Target, a pentapeptide repeat protein from Xylanimonas (possibly one domain of it): MDVMGEDWWARDLSDQQFDGARFVDADLSEATATGATFTDCTFRGVRFNASHWTDTAFTGCTFHRCTFFDARFERCKLVGSSFDDCTFDVLHVDGGNWSFVSLRRAPLERVEIVGARFREADLVGVKAAHAVLRGCDFSGAELLDADLTGADLTGSDLSALDPRHARLDGAIIDTTQAVALAESLGLVVHP
Starting binder, a 65-residue minibinder: SNANANDSKEFKSAKEFIDFVKENKVEGLAPYEDGLLKKVFEAISKKYKGLTQGELIDLARDLLA

Predicted structure:
Amino acid sequence: MDVMGEDWWARDLSDQQFDGARFVDADLSEATATGATFTDCTFRGVRFNASHWTDTAFTGCTFHRCTFFDARFERCKLVGSSFDDCTFDVLHVDGGNWSFVSLRRAPLERVEIVGARFREADLVGVKAAHAVLRGCDFSGAELLDADLTGADLTGSDLSALDPRHARLDGAIIDTTQAVALAESLGLVVHP
Amino acid sequence: SNANANDSKEFKSAKEFIDFVKENKVEGLAPYEDGLLKKVFEAISKKYKGLTQGELIDLARDLLA
Repeated sequence: MDVMGEDWWARDLSDQQFDGARFVDADLSEATATGATFTDCTFRGVRFNASHWTDTAFTGCTFHRCTFFDARFERCKLVGSSFDDCTFDVLHVDGGNWSFVSLRRAPLERVEIVGARFREADLVGVKAAHAVLRGCDFSGAELLDADLTGADLTGSDLSALDPRHARLDGAIIDTTQAVALAESLGLVVHP
Repeated sequence: SNANANDSKEFKSAKEFIDFVKENKVEGLAPYEDGLLKKVFEAISKKYKGLTQGELIDLARDLLA
């Protein structure tokens, strides 16, 4: 299935299934869905601005030059998906499984991501200064050269974060996370 | 799952794991592409040693749930 230059503005895609579909220069702004599935789909130059996705899967999907301004993902599965040359201003994520995603060098400065799993995600070089990344699971993730300056990381699993290879000035953490980061530096922490 | 018949064996490679998943249509894993399944196998194998085939399959299902 090919969707080329089509206007799907504000469309309700609930319960629909797309397998290996190609979306090129489509407008999905303000689209909504509950329980949709996108499997091995490609999205090139697609607008997702102000779209809202609930209990929806984007499994093994590729996003290139897509926009997600004010997009919302609630309890979505994005396992194995990749994002290249995308923008995410005011993106909201609540829960869901984003394990094995690639967001290399993504501009995440204005995101709010809460309670999502990013196990084994490729987050190398992400630009996440002042991002909200609360209660997320980053175990096994690649965070080399991440800019987390001033980011709110409260409650997140930072076991994969090497403090020597990420920018953390002003980042907000809790006491448990502080112990974990000290141990990552090789410190032995006494109770 | 069919993996329980092999609880004393390990997968020796990502290829062996992928072939098993596809041949036996393992629930929760078979629909995924080989590239992702390879990444899953490598992630689990990096973190855990000496896993039986059944244990590795259970962990893979959890990662992709």

Pentapeptide repeat proteins fold into a four-sided coil of short strands and turns. The site here is mostly loop, with T39 and T59 on strands. Around it lie a greasy patch centered on the target's F100, with V79 and G80 nearby, a basic pair (R117 and R119), and two acidic residues (D40 and E120).

In the starting model, the binder's Y32 and E33 sat on a loop facing T59, K77 and D40. Helix 2 placed L36, K39, V40 and A43 against F100, and K46 formed a salt bridge with E120. At the end of helix 3, D62, L63 and L64 met the arginines, N97, F100, V79 and K77, and A65 finished the chain at N97. Every structure here, and every gain, loss or tie, is a computer's estimate; nothing was measured.

The first mutant was E33G/A43F/L63F. E33 had sat against D40 with the same negative charge, A43 had touched F100 and E120, and L63 had covered F100 and R119 while its backbone hydrogen-bonded N97. Predicted affinity decreased sharply, and the working design stayed as it was. The model couldn't place this mutant reliably, so there are no new contacts to read. Two small or medium side chains had become bulky phenylalanines, so crowding is a plausible cause, but the three swaps can't be separated.

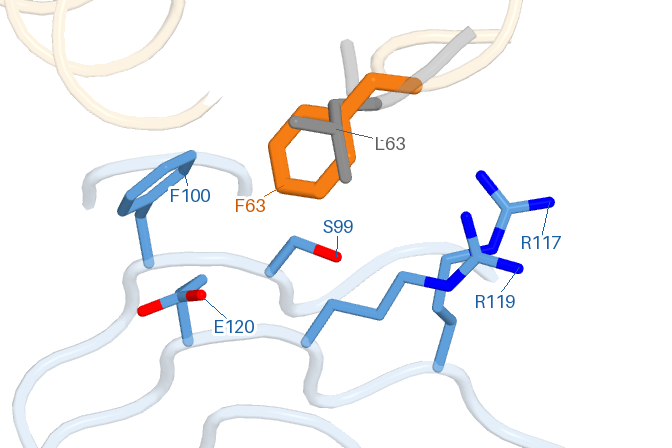
Close-up of L63F near the target's F100, R117, R119 and E120, with the old side chain gray, the new one orange and the target's residues blue. In every panel, a dashed line is a polar contact in that particular model; only those that persist from model to model count as bonds in the text.

Next came E33Q/D62E/L64F, again on the starting binder. D62 had made a salt bridge with R119 and a backbone hydrogen bond to R117; L64 had packed against V79 and F100, with its backbone bonded to K77. This mutant was also expected to hurt badly, and its placement was too uncertain to interpret. E33Q removed a charge and D62E kept one, so the larger ring at 64 is a reasonable suspect, though no more than that.

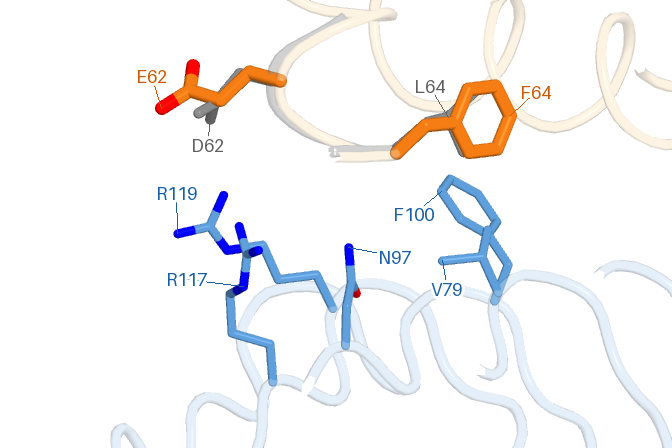
Close-up of L64F and D62E, with the target's V79, F100, R117 and R119 among the residues drawn.

The third mutant carried one swap, D62Q, at the residue that held R119 by charge and R117 by backbone. Predicted affinity was essentially unchanged, so the working design stayed put. Q62 kept only a marginal contact with R117. Glutamine has no charge to offer an arginine, so the lost salt bridge makes sense; the flat result suggests that bridge was contributing little in this model.

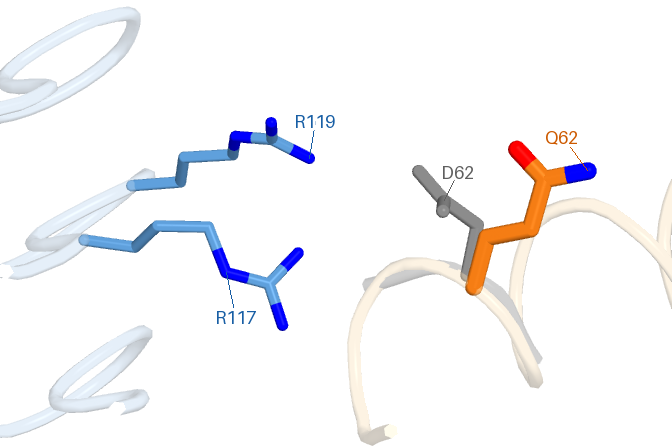
Close-up of D62Q beside the target's R117 and R119.

Then Y32R, another single swap. Y32 had rested its ring on T59 and hydrogen-bonded K77. The change was expected to hurt a great deal, and no trustworthy placement came out of it. Arginine brings a positive charge to a spot beside the target's K77 and gives up the aromatic ring, and either could be to blame.

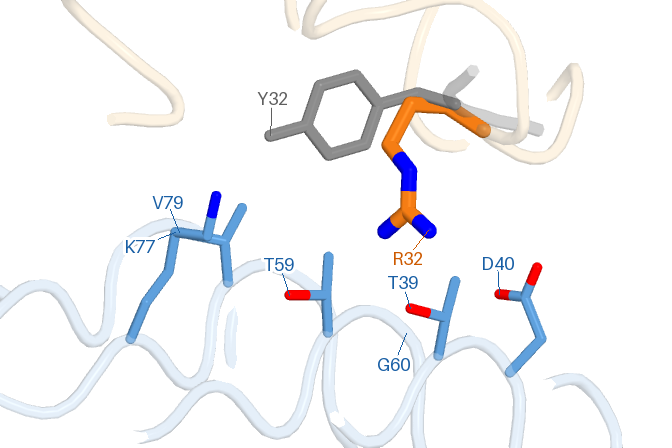
Close-up of Y32R, with the target's T59 and K77 among the residues drawn.

Y32F/L63A/L64I followed. It removed the tyrosine's hydroxyl, cut L63 down to a methyl group and changed the branching of L64. Predicted affinity fell heavily, and the model again gave no dependable view of the interface. L63A strips away much of the greasy surface facing F100, which probably didn't help, but the mutant doesn't show which swap mattered most.

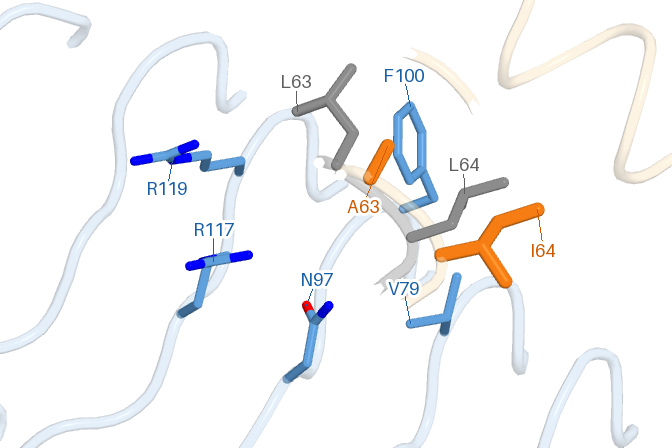
Close-up of L63A and L64I, with the target's V79, N97 and F100 among the residues drawn.

In E33A/L36M/D62R, the swaps touched the D40 contact, the packing of L36 on G80 and F100, and the acidic partner of R119. This one was expected to hurt, though less severely than the mutants that lost their placement. A33 no longer held on to D40, M36 kept F100 but not G80, and R62 kept only its backbone bond to R117. L64 also lost V79. Putting an arginine next to two target arginines is poor charge matching, but the blame can't be divided among the three.

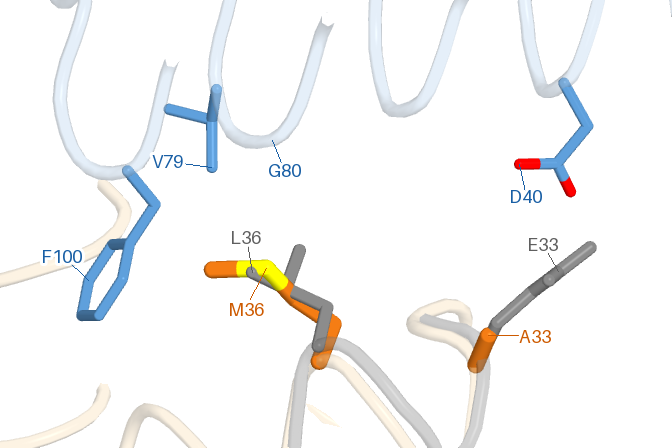
Close-up of L36M and E33A near the target's D40, V79, G80 and F100.

The next mutant, P31F/D62E/A65S, was also built on the starting binder. P31 had no lasting contact with the target, D62 had its salt bridge with R119, and A65 had a backbone bond to N97. Predicted affinity increased plainly, and this became the working design. F31 grazed D40 and T59, E62 bridged both R117 and R119, and the backbone at S65 now reached R117 as well as N97, while L63 let go of R119. Glutamate keeps the negative charge that suits two arginines, but the gain belongs to the set of three, not to any one of them.

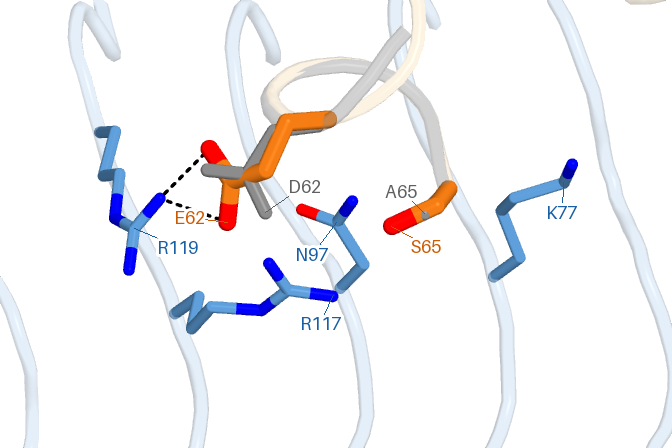
Close-up of A65S and D62E with the target's K77, N97, R117 and R119.

On that new background, F31I replaced the aromatic ring that had lightly touched D40 and T59. It came out level with the working design, which was kept. I31 made no lasting contact, so the faint touch from F31 was probably worth little.

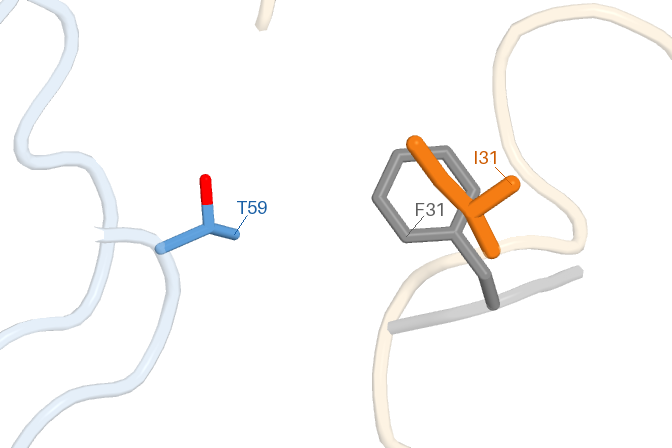
Close-up of F31I near the target's T59.

A43S came next, at the small helix 2 residue lying against F100 and E120. Predicted affinity decreased. On paper the contacts looked better, since S43 kept both neighbors and added a hydrogen bond to E120, although N-terminal to it E33 lost its packing on D40. The contacts don't really explain the drop; a polar group next to the ring of F100 may carry a cost.

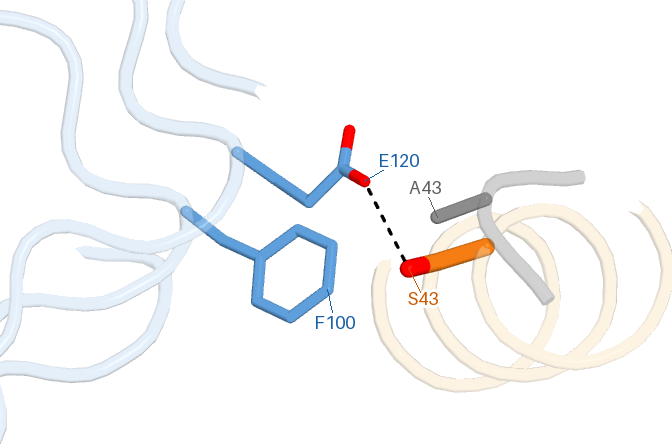
Close-up of A43S with the target's F100 and E120.

L64D put an acid where leucine had packed on V79 and F100. It was expected to hurt very badly, and the model lost confidence in the placement. Because this was a lone swap, the loss can be assigned to position 64: a charged side chain is a poor match for a greasy pocket, even with K77 close by.

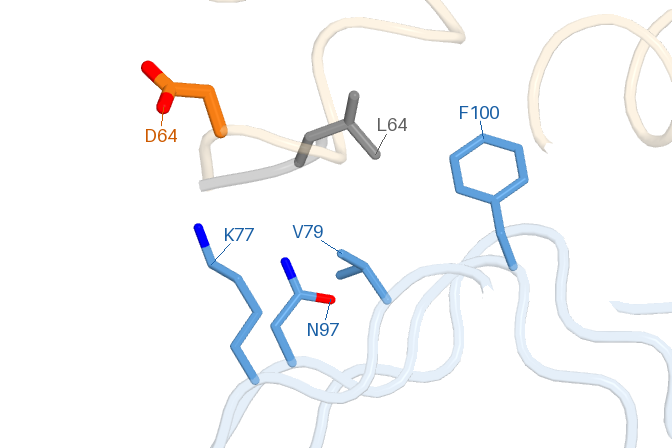
Close-up of L64D with the target's K77, V79, N97 and F100.

L36Q/L63M/S65L changed three contact positions: L36 on G80 and F100, L63 on F100 with its backbone on N97, and S65 with its backbone on N97 and R117. Predicted affinity dropped steeply, with no placement worth reading. L36Q puts a polar group against F100, which is a likely problem, but the other two swaps may share the blame.

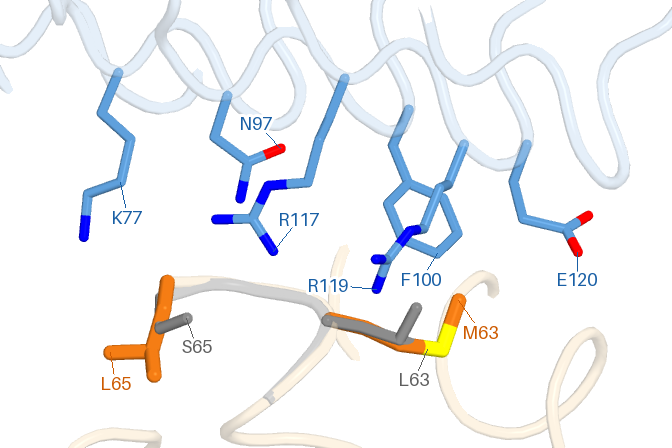
Close-up of L63M and S65L laid onto the earlier design's pose, with the target's N97, F100 and R117 among the residues drawn.

F31L revisited the loop position whose phenylalanine only brushed D40 and T59. The prediction barely moved, and the working design stood. Like isoleucine, L31 made no steady contact, which fits the idea that this side chain matters little here.

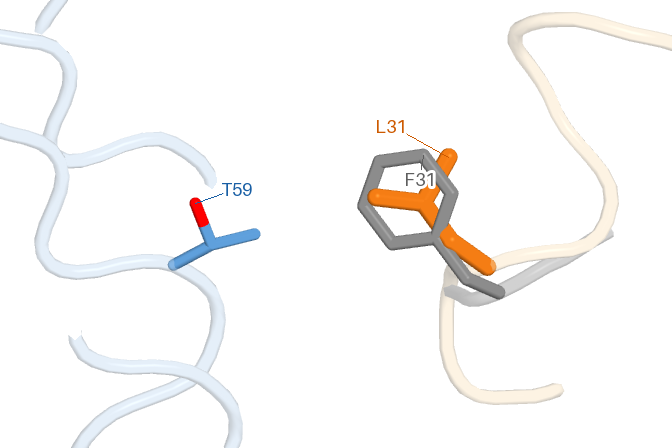
Close-up of F31L near the target's T59.

Y32F/E33K/A43K took away the tyrosine's hydroxyl, reversed the charge facing D40 and put a long, charged chain where A43 had met F100 and E120. It was expected to hurt severely, and no reliable placement survived. Lysine might have been thought a good partner for D40 or E120, but the mutant as a whole gave no sign of it. Losing the Y32 bond to K77 and crowding at 43 are both possible reasons.

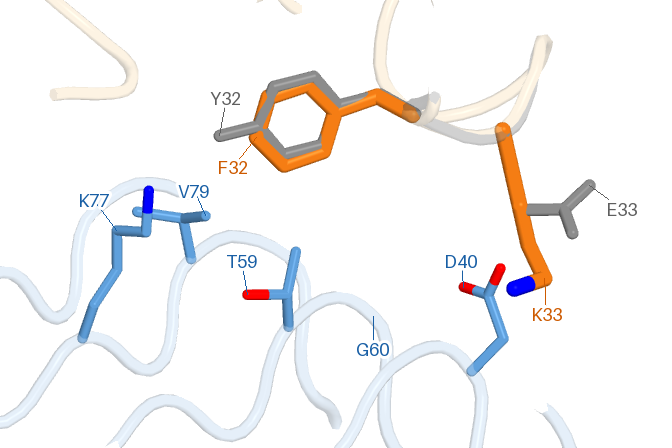
Close-up of Y32F and E33K laid onto the earlier design's pose, with the target's D40, T59 and K77 among the residues drawn.

E33N was a single swap at the loop residue that had packed on D40 despite sharing its negative charge. Predicted affinity increased by a large margin, and E33N joined the working design. N33 still packed on D40 and now hydrogen-bonded it too. The likely reason is simple: asparagine removes the repulsion between two acids and can hydrogen-bond the one that remains.

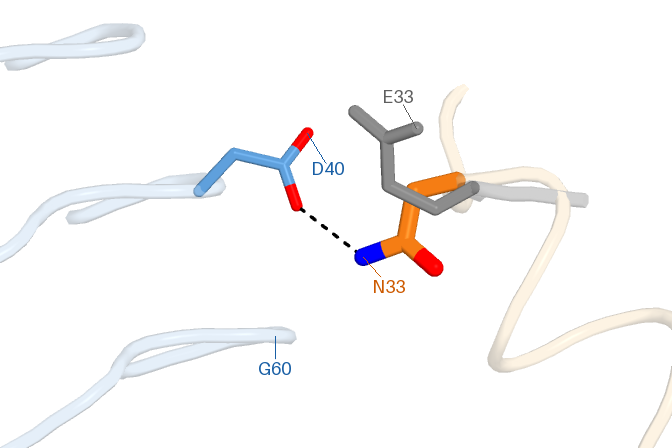
Close-up of E33N with the target's D40 and G60.

N33S/K39R/S65G then changed that new asparagine, the lysine lying on F100, and the chain's last residue, whose backbone held N97 and R117. Predicted affinity decreased drastically. S33 lost D40 altogether, and G65 kept only weak touches on K77, N97 and R117. R39 looked sound, still on F100 and with a new hydrogen bond to that residue's backbone, while L36 lost V79. Serine's shorter reach may explain the lost D40 contact, but the swaps can't be ranked.

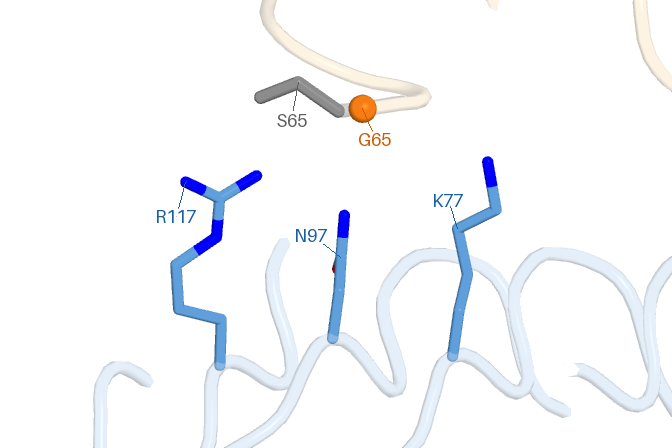
Close-up of S65G with the target's K77, N97 and R117.

The last mutant was S65A, removing the hydroxyl from the final residue. Predicted affinity held steady, so the serine stayed. A65 kept the same backbone bonds to N97 and R117, which suggests the hydroxyl added little.

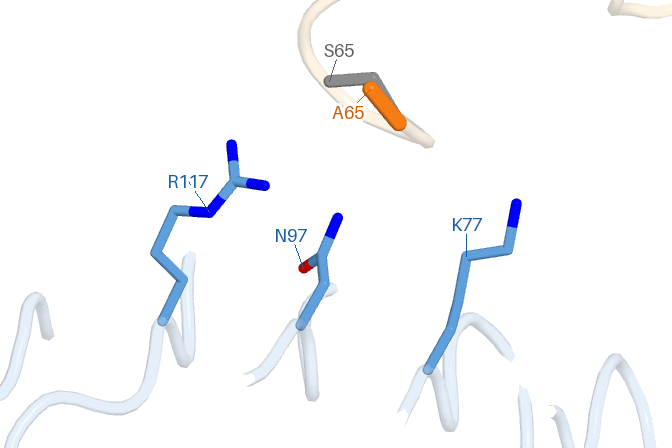
Close-up of S65A with the target's K77, N97 and R117.

The best design overall was therefore the starting binder with P31F, E33N, D62E and A65S, and its predicted affinity was far above the start's: SNANANDSKEFKSAKEFIDFVKENKVEGLAFYNDGLLKKVFEAISKKYKGLTQGELIDLARELLS

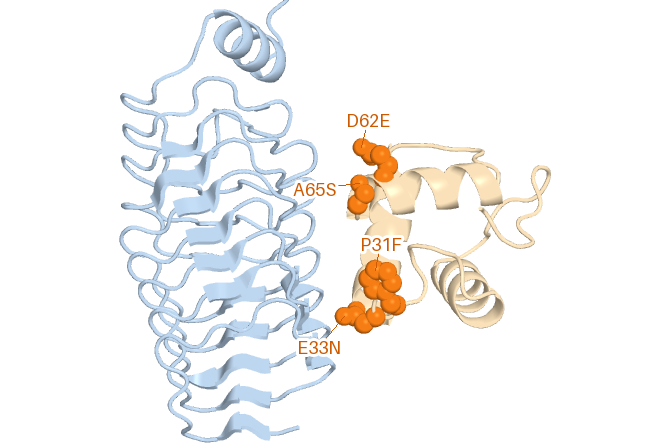
The whole final complex, with the target pale blue, the binder pale orange and the side chains that differ from the start shown as orange spheres.

So what do the predictions say this target wants? Across from D40, they favor a neutral side chain that can hydrogen-bond, and asparagine at 33 is the clearest lesson here. Glutamate was clearly poorer, and the glycine, alanine, glutamine, serine and lysine versions all fell in mixed mutants, so those remain less certain.

Beside T59 and K77, keep Y32. Arginine was strongly disfavored, and phenylalanine appeared only in mutants that failed along with other swaps.

Against F100 and V79, the predictions favor greasy side chains of the present size. An acid at 64 is the best-supported thing to avoid. Leucine also looks like a sensible choice at 36 and 63, though every alternative there was tested in company. Keep 43 as alanine: even serine was predicted to cost something, and larger residues appeared only in failed combinations.

Near R117 and R119, an acid at 62 fits the charge, but glutamine matched aspartate in the starting binder, so don't count on that salt bridge for much. At 65, the backbone contacts seem to matter more than the choice between serine and alanine. Position 31 tolerated phenylalanine, isoleucine and leucine equally well, so it is a poor place to look for large gains.